Mutating an antibody Fv against an antibiotic biosynthesis monooxygenase

The target is antibiotic biosynthesis monooxygenase from Rhodospirillaceae: MFVAMNRFKVLADQAPAFEAIWRGREGRLGRQPGFLSFHLLRGPAAEGHVLYVSHACWRTEADFEAWAHSEAFAAAHRNGGQTRALLSEGPQFEGFTVVLTEGEDGSA

The starting Fv, numbered sequentially along each chain: VH: EVQLVESGGGLVQPGGSLRLSCAASGYTFTTGGMNWVRQAPGKGLEWVGWISLSDGKPTYAADFKRRFTFSLDTSKSTAYLQMNSLRAEDTAVYYCAKHEYLSYGGAWAIAVWGQGTLVTVSS VL: DIQLTQSPSSLSASVGDRVTITCSASQDILLFLNWYQQKPGKAPKVLIYFGDDLLSGVPSRFSGSGSGTDFTLTISSLQPEDFATYYCQQDYSYTVTFGQGTKVEIK

All structures and binding changes here are computational predictions, not measurements.

The first variant combines heavy-chain Gly33→Arg and Ser103→Gly. Gly33 has no steady target contact, and Ser103 only grazes target Phe73. The pair is superior by the score and becomes the current lead. Arg33 forms a salt bridge with target Glu65, and heavy-chain Gly105 gains a backbone hydrogen bond to target Asn6. Charge pairing and a more flexible CDR-H3 could both contribute.

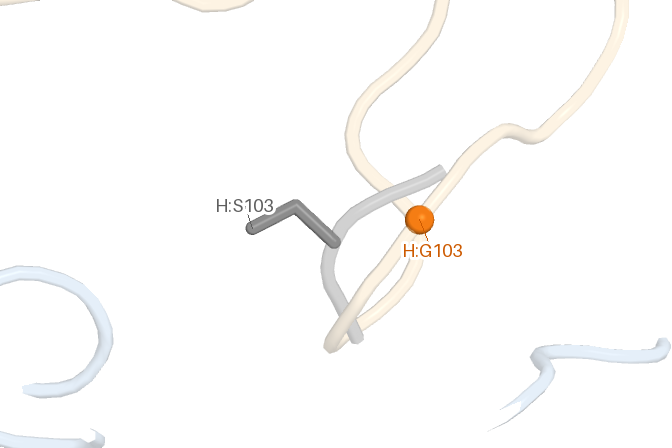
Heavy-chain Ser103→Gly, with no target residue near enough to draw; close-ups show old side chains in gray, new ones in orange and target residues in blue. The close-ups each come from a single predicted structure, whose polar contacts are dashed; the text follows the consensus of the predictions, so the two can differ.

Next come heavy-chain Thr30→His and Tyr101→Leu. Thr30's backbone hydrogen-bonds to target Thr97, while Tyr101 lies against target Phe2, Phe64 and Phe93 and hydrogen-bonds to Glu61 and Glu65. This variant is expected to be a far weaker binder. No reliable pose emerges, but leucine offers neither tyrosine's ring nor its hydroxyl, a plausible cost.

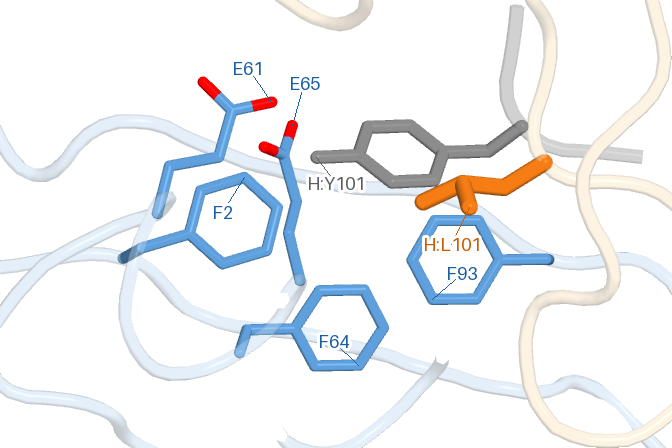
Heavy-chain Tyr101→Leu beside target Phe2, Glu61, Phe64, Glu65 and Phe93.

Heavy-chain Gly105→Ile is paired with light-chain Leu30→Phe. Gly105 has its backbone bond to target Asn6, and Leu30 touches target Glu71 and Ala74. By the score, the result is inferior. Phe30 keeps the same partners, while Ile105 meets target Phe64, Phe73 and Phe93 but loses the Asn6 bond. Extra hydrophobic contact may not repay the loss of glycine's backbone freedom.

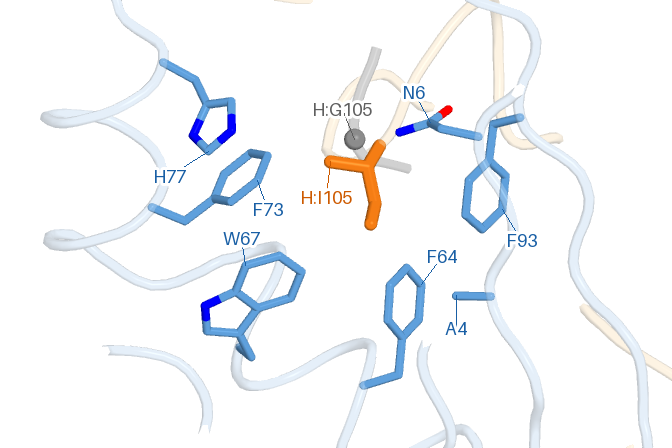
Heavy-chain Gly105→Ile among target Asn6, Phe64, Phe73 and Phe93.

Another variant carries heavy-chain Pro58→Thr with light-chain Asp53→Phe and Tyr92→Arg. In the current lead, only Tyr92 reaches the target, brushing His69. A stronger binder is expected, and all three mutations are kept. Phe53 rests on target Gly80, Arg92 hydrogen-bonds to the target His69 backbone, and Thr58 stays off the interface. The new light-chain contacts may explain the gain, which comes even though heavy-chain Gly105 loses its Asn6 bond.

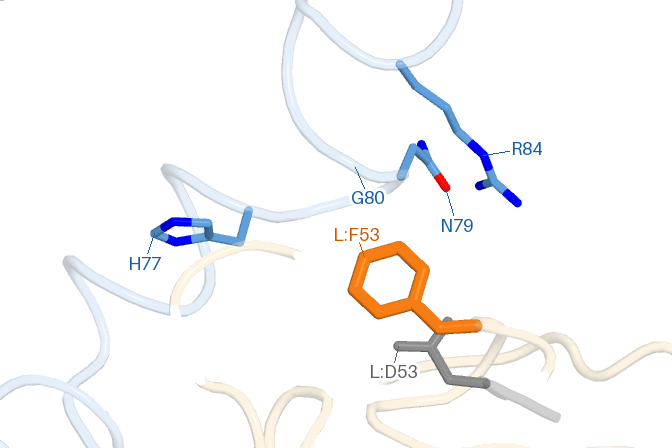
Light-chain Asp53→Phe near target His77, Asn79, Gly80 and Arg84.

Heavy-chain Arg33→Gly and Gly103→Ser restore the starting residues. Arg33 bridges to target Glu65, and Gly103 skims target Asn6, Pro91 and Phe93. The reversal is inferior by the score. Ser103 hydrogen-bonds to the target Pro91 backbone, but the salt bridge disappears. This supports the Arg33 and Gly103 pair without separating their contributions.

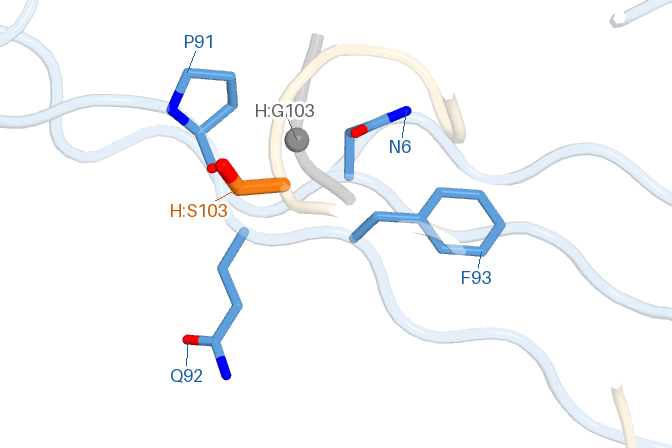
Heavy-chain Gly103→Ser beside target Asn6, Pro91, Gln92 and Phe93.

Heavy-chain Arg33→Trp and Tyr101→Lys now accompany light-chain Phe32→Ala and Tyr94→Lys. Arg33 pairs with target Glu65, and Tyr101 spans the target's glutamates and phenylalanines. Phe32 covers target Ala68, His69, Phe73 and Ala74, and Tyr94 touches His69. The model expects a much weaker binder and cannot place it confidently. Removing a salt bridge and several contacting rings together probably leaves too little anchorage.

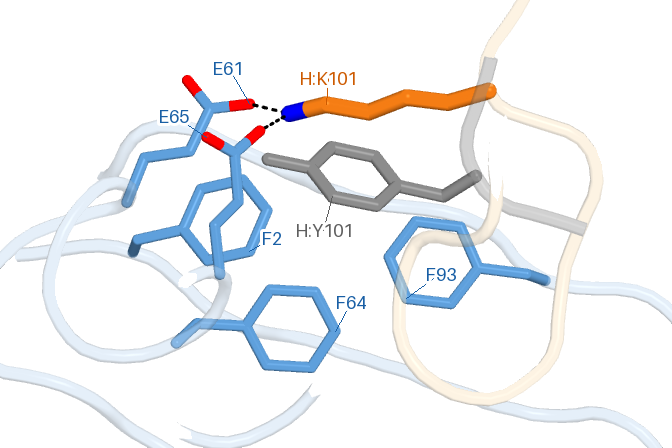
Heavy-chain Tyr101→Lys with target Phe2, Glu61, Phe64, Glu65 and Phe93.

Heavy-chain Ser52→Arg is tried with Tyr104→Trp. Ser52 makes no lasting contact, while Tyr104 lies on target Gly80, Arg84, Gly90 and Pro91. This one is superior by the score and takes over as the current lead. Arg52 touches target Ala62 and adds another salt bridge to Glu65. Trp104 trades target Gly90 for Leu87, and heavy-chain Gly103 gains a backbone bond to target Asn6. Positive charge likely suits the acidic helix, and the broader ring may suit the surface around Leu87 and Pro91.

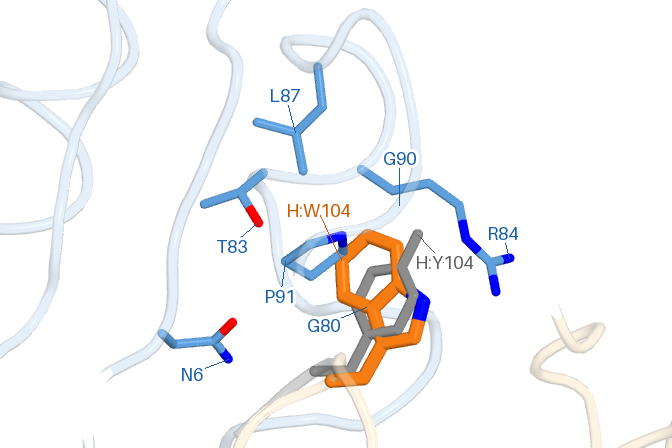
Heavy-chain Tyr104→Trp against target Gly80, Arg84, Leu87, Gly90 and Pro91.

The following variant has heavy-chain Gly32→Trp, Leu102→Tyr and Trp104→Lys. Gly32's backbone bonds to target Glu61, Leu102 grazes target Phe93, and Trp104 covers the patch just described. It is far inferior by the score. Trp32 keeps the backbone bond and adds contacts with target Glu61, Phe64 and Glu65, but Tyr102 has no steady partner and Lys104 retains only Pro91. Lysine is probably a poor substitute for a broad ring, especially near the positive target Arg84.

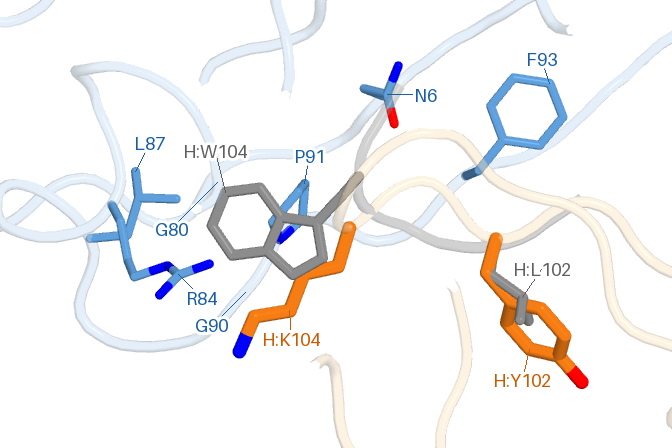
Heavy-chain Trp104→Lys and Leu102→Tyr near target Arg84, Leu87, Pro91 and Phe93.

Heavy-chain Thr30→Ile, Arg52→Phe and Gly103→Arg come together. Thr30 brushes target Glu61 and Thr97, Arg52 bridges to target Glu65, and Gly103 bonds to target Asn6. The expectation is a weaker binder. Ile30 touches Thr97, Arg103 makes only glancing contacts, and the Asn6 bond shifts to heavy-chain Trp104. Phe52 lies on target Glu61, Ala62 and Glu65 but cannot pair with their charges, which may be the cost.

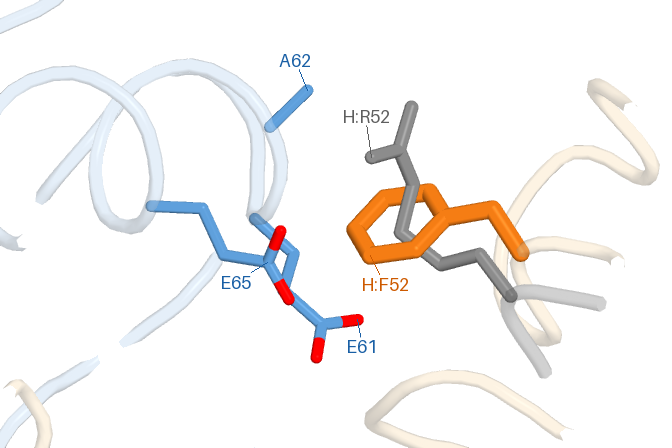
Heavy-chain Arg52→Phe beside target Glu61, Ala62 and Glu65.

Heavy-chain Thr31→Ile and Ser54→Arg are combined with light-chain Leu30→Ile and Phe32→Leu. On the target, Thr31 touches Phe2, Ser54 hydrogen-bonds to Glu61, Leu30 meets Glu71 and Ala74, and Phe32 covers Ala68, His69, Phe73 and Ala74. The score rates this far inferior. Ile31 adds target Gly95 and Arg54 bridges to Glu61 and Glu65, but heavy-chain Arg52 loses its bridge and heavy-chain Gly32 its backbone bond. Ile30 keeps only Glu71, and Leu32 only His69. The added arginine seems to displace existing bonds while light-chain packing thins.

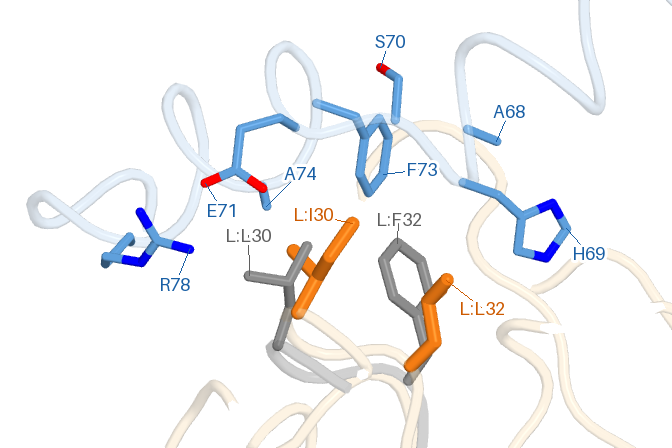
Light-chain Phe32→Leu and Leu30→Ile along target His69, Glu71, Phe73 and Ala74.

Then come heavy-chain Arg33→Tyr and Trp108→Asp with light-chain Phe32→Tyr and Phe53→Lys. Arg33 pairs with target Glu65, while Trp108 touches that glutamate and hydrogen-bonds to target His69. Phe32 covers the target from Ala68 to Ala74, and Phe53 meets target Asn79, Gly80 and Arg84. A far weaker binder is expected, with no dependable pose. Repulsion is a plausible contributor, since aspartate would sit near Glu65 and lysine near Arg84.

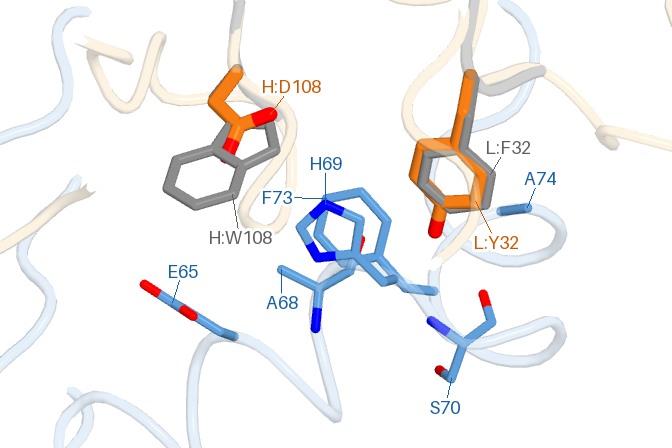
Light-chain Phe32→Tyr and heavy-chain Trp108→Asp, laid onto the earlier design's pose near target Glu65, His69 and Phe73.

Heavy-chain Leu102→Asn and Gly103→Val alter neighboring CDR-H3 residues. Leu102 skims target Phe93, and Gly103's backbone bonds to target Asn6. The variant is inferior by the score. Asn102 still skims Phe93, but Val103 loses the bond and only brushes target Pro91. A branched side chain may restrict a loop shape that glycine permits.

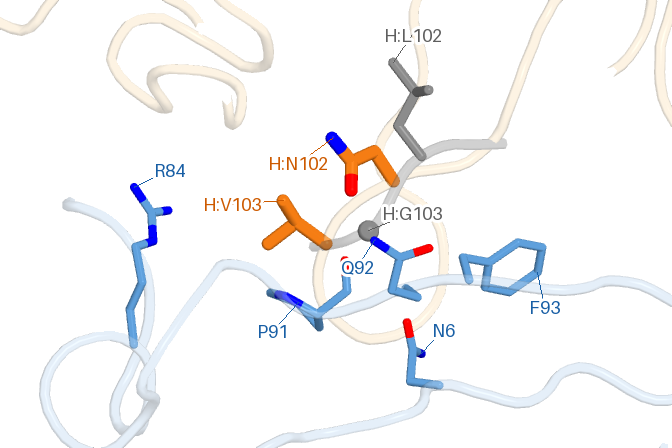
Heavy-chain Gly103→Val and Leu102→Asn near target Asn6, Pro91 and Phe93.

Heavy-chain Gly32→Ala, Gly56→Asp and Trp108→Thr join light-chain Tyr94→Ser. Gly32 bonds to target Glu61, and Trp108 touches target Glu65 and His69, hydrogen-bonding to the latter. Gly56 and Tyr94 have no steady contact in the current lead. This combination is expected to be a stronger binder and is carried forward. Ala32 and Thr108 preserve both hydrogen bonds, while Asp56 and Ser94 stay clear of the target. Heavy-chain Arg33 now also packs against Glu65, perhaps using room left by tryptophan, though the contacts do not clearly explain the gain.

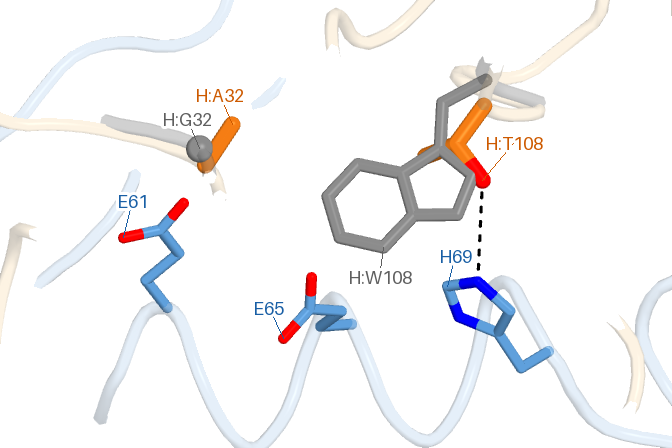
Heavy-chain Trp108→Thr and Gly32→Ala beside target Glu61, Glu65 and His69.

Heavy-chain Tyr101→Ala is tested with Gly103→Leu. Tyr101 hydrogen-bonds to target Glu61 and lies against Phe64 and Phe93, while Gly103 bonds to target Asn6. By the score, this is far inferior. Ala101 keeps only Phe93, Leu103 touches target Pro91, and heavy-chain Ala32 loses its Glu61 bond. Removing the tyrosine probably leaves a gap and unsettles nearby contacts.

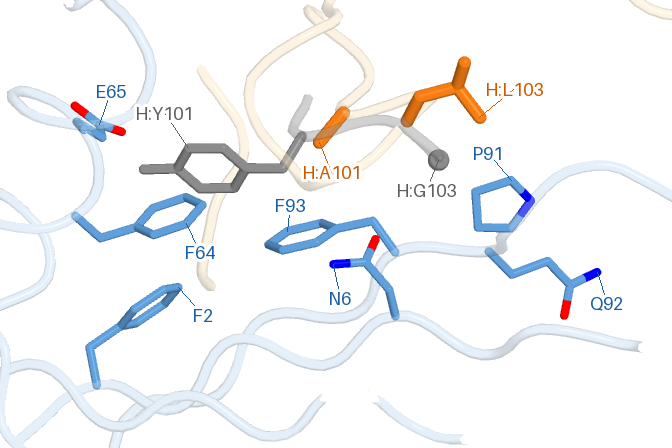
Heavy-chain Tyr101→Ala and Gly103→Leu near target Phe64, Pro91 and Phe93.

Heavy-chain Arg33→Tyr and Tyr101→Phe go in with light-chain Leu31→Gly. Arg33 bridges to target Glu65, Tyr101 bonds to target Glu61 amid its aromatic contacts, and Leu31 grazes target Ala74. The prediction is a much weaker binder. Tyr33 offers Glu65 only a neutral hydrogen bond, Phe101 packs broadly but lacks the hydroxyl, and Gly31 has no steady contact. Heavy-chain Ser54 also loses its Glu61 bond. Packing apparently cannot replace these polar interactions.

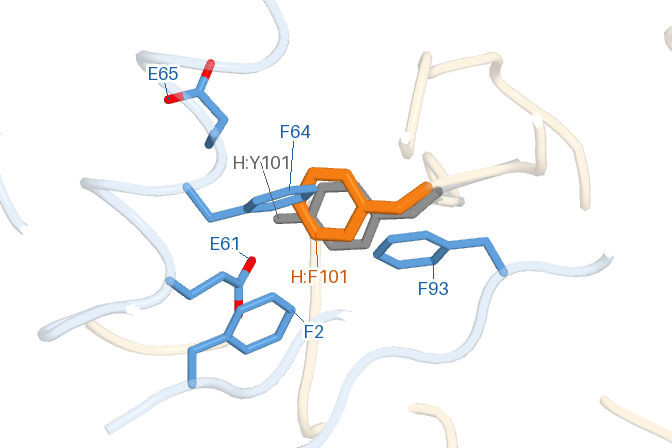
Heavy-chain Tyr101→Phe among target Phe2, Glu61, Phe64, Glu65 and Phe93.

The best design is the variant that introduced heavy-chain Ala32 and Thr108. It is far superior to the start by the score, with a confidently predicted interface: VH: EVQLVESGGGLVQPGGSLRLSCAASGYTFTTARMNWVRQAPGKGLEWVGWIRLSDDKTTYAADFKRRFTFSLDTSKSTAYLQMNSLRAEDTAVYYCAKHEYLGWGGATAIAVWGQGTLVTVSS VL: DIQLTQSPSSLSASVGDRVTITCSASQDILLFLNWYQQKPGKAPKVLIYFGDFLLSGVPSRFSGSGSGTDFTLTISSLQPEDFATYYCQQDRSSTVTFGQGTKVEIK

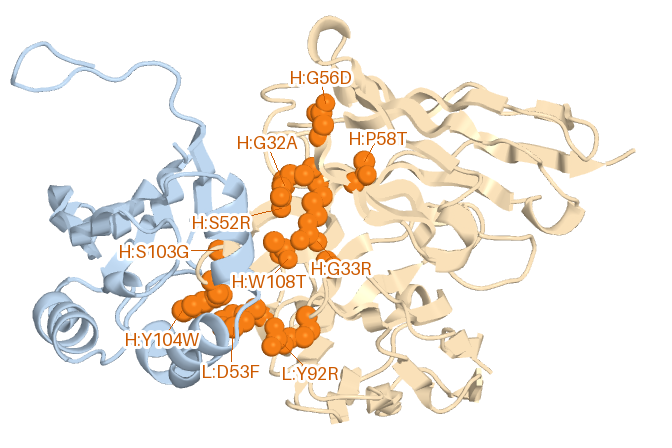
The final complex, with the target pale blue, the binder pale orange and side chains that differ from the start as orange spheres.

The predictions favor charged and polar partners for the target's acidic helix. Heavy-chain Arg33 and Arg52 pair with Glu65, while heavy-chain Ser54, Tyr101 and the backbone of a small residue at 32 bond to Glu61. Tyr101 also gives target Phe64 and Phe93 an aromatic neighbor. Glycine is favored at heavy-chain 103, near target Asn6, and tryptophan at 104, over target Arg84 and Pro91.

Target His69 takes hydrogen bonds from heavy-chain Thr108 and light-chain Asp91 and Arg92. Light-chain Leu30, Phe32, Phe50 and Phe53 supply hydrophobic cover from target Ala68 to Arg84, and light-chain Asp52 pairs with Arg84.

Because mutations came in groups, individual preferences remain inferences. Still, the predictions argue against replacing heavy-chain Tyr101 or light-chain Phe32, trading the heavy-chain arginines at 33 and 52 for rings, adding bulk at heavy-chain 103 or 105, and placing like charges beside target Glu65 or Arg84.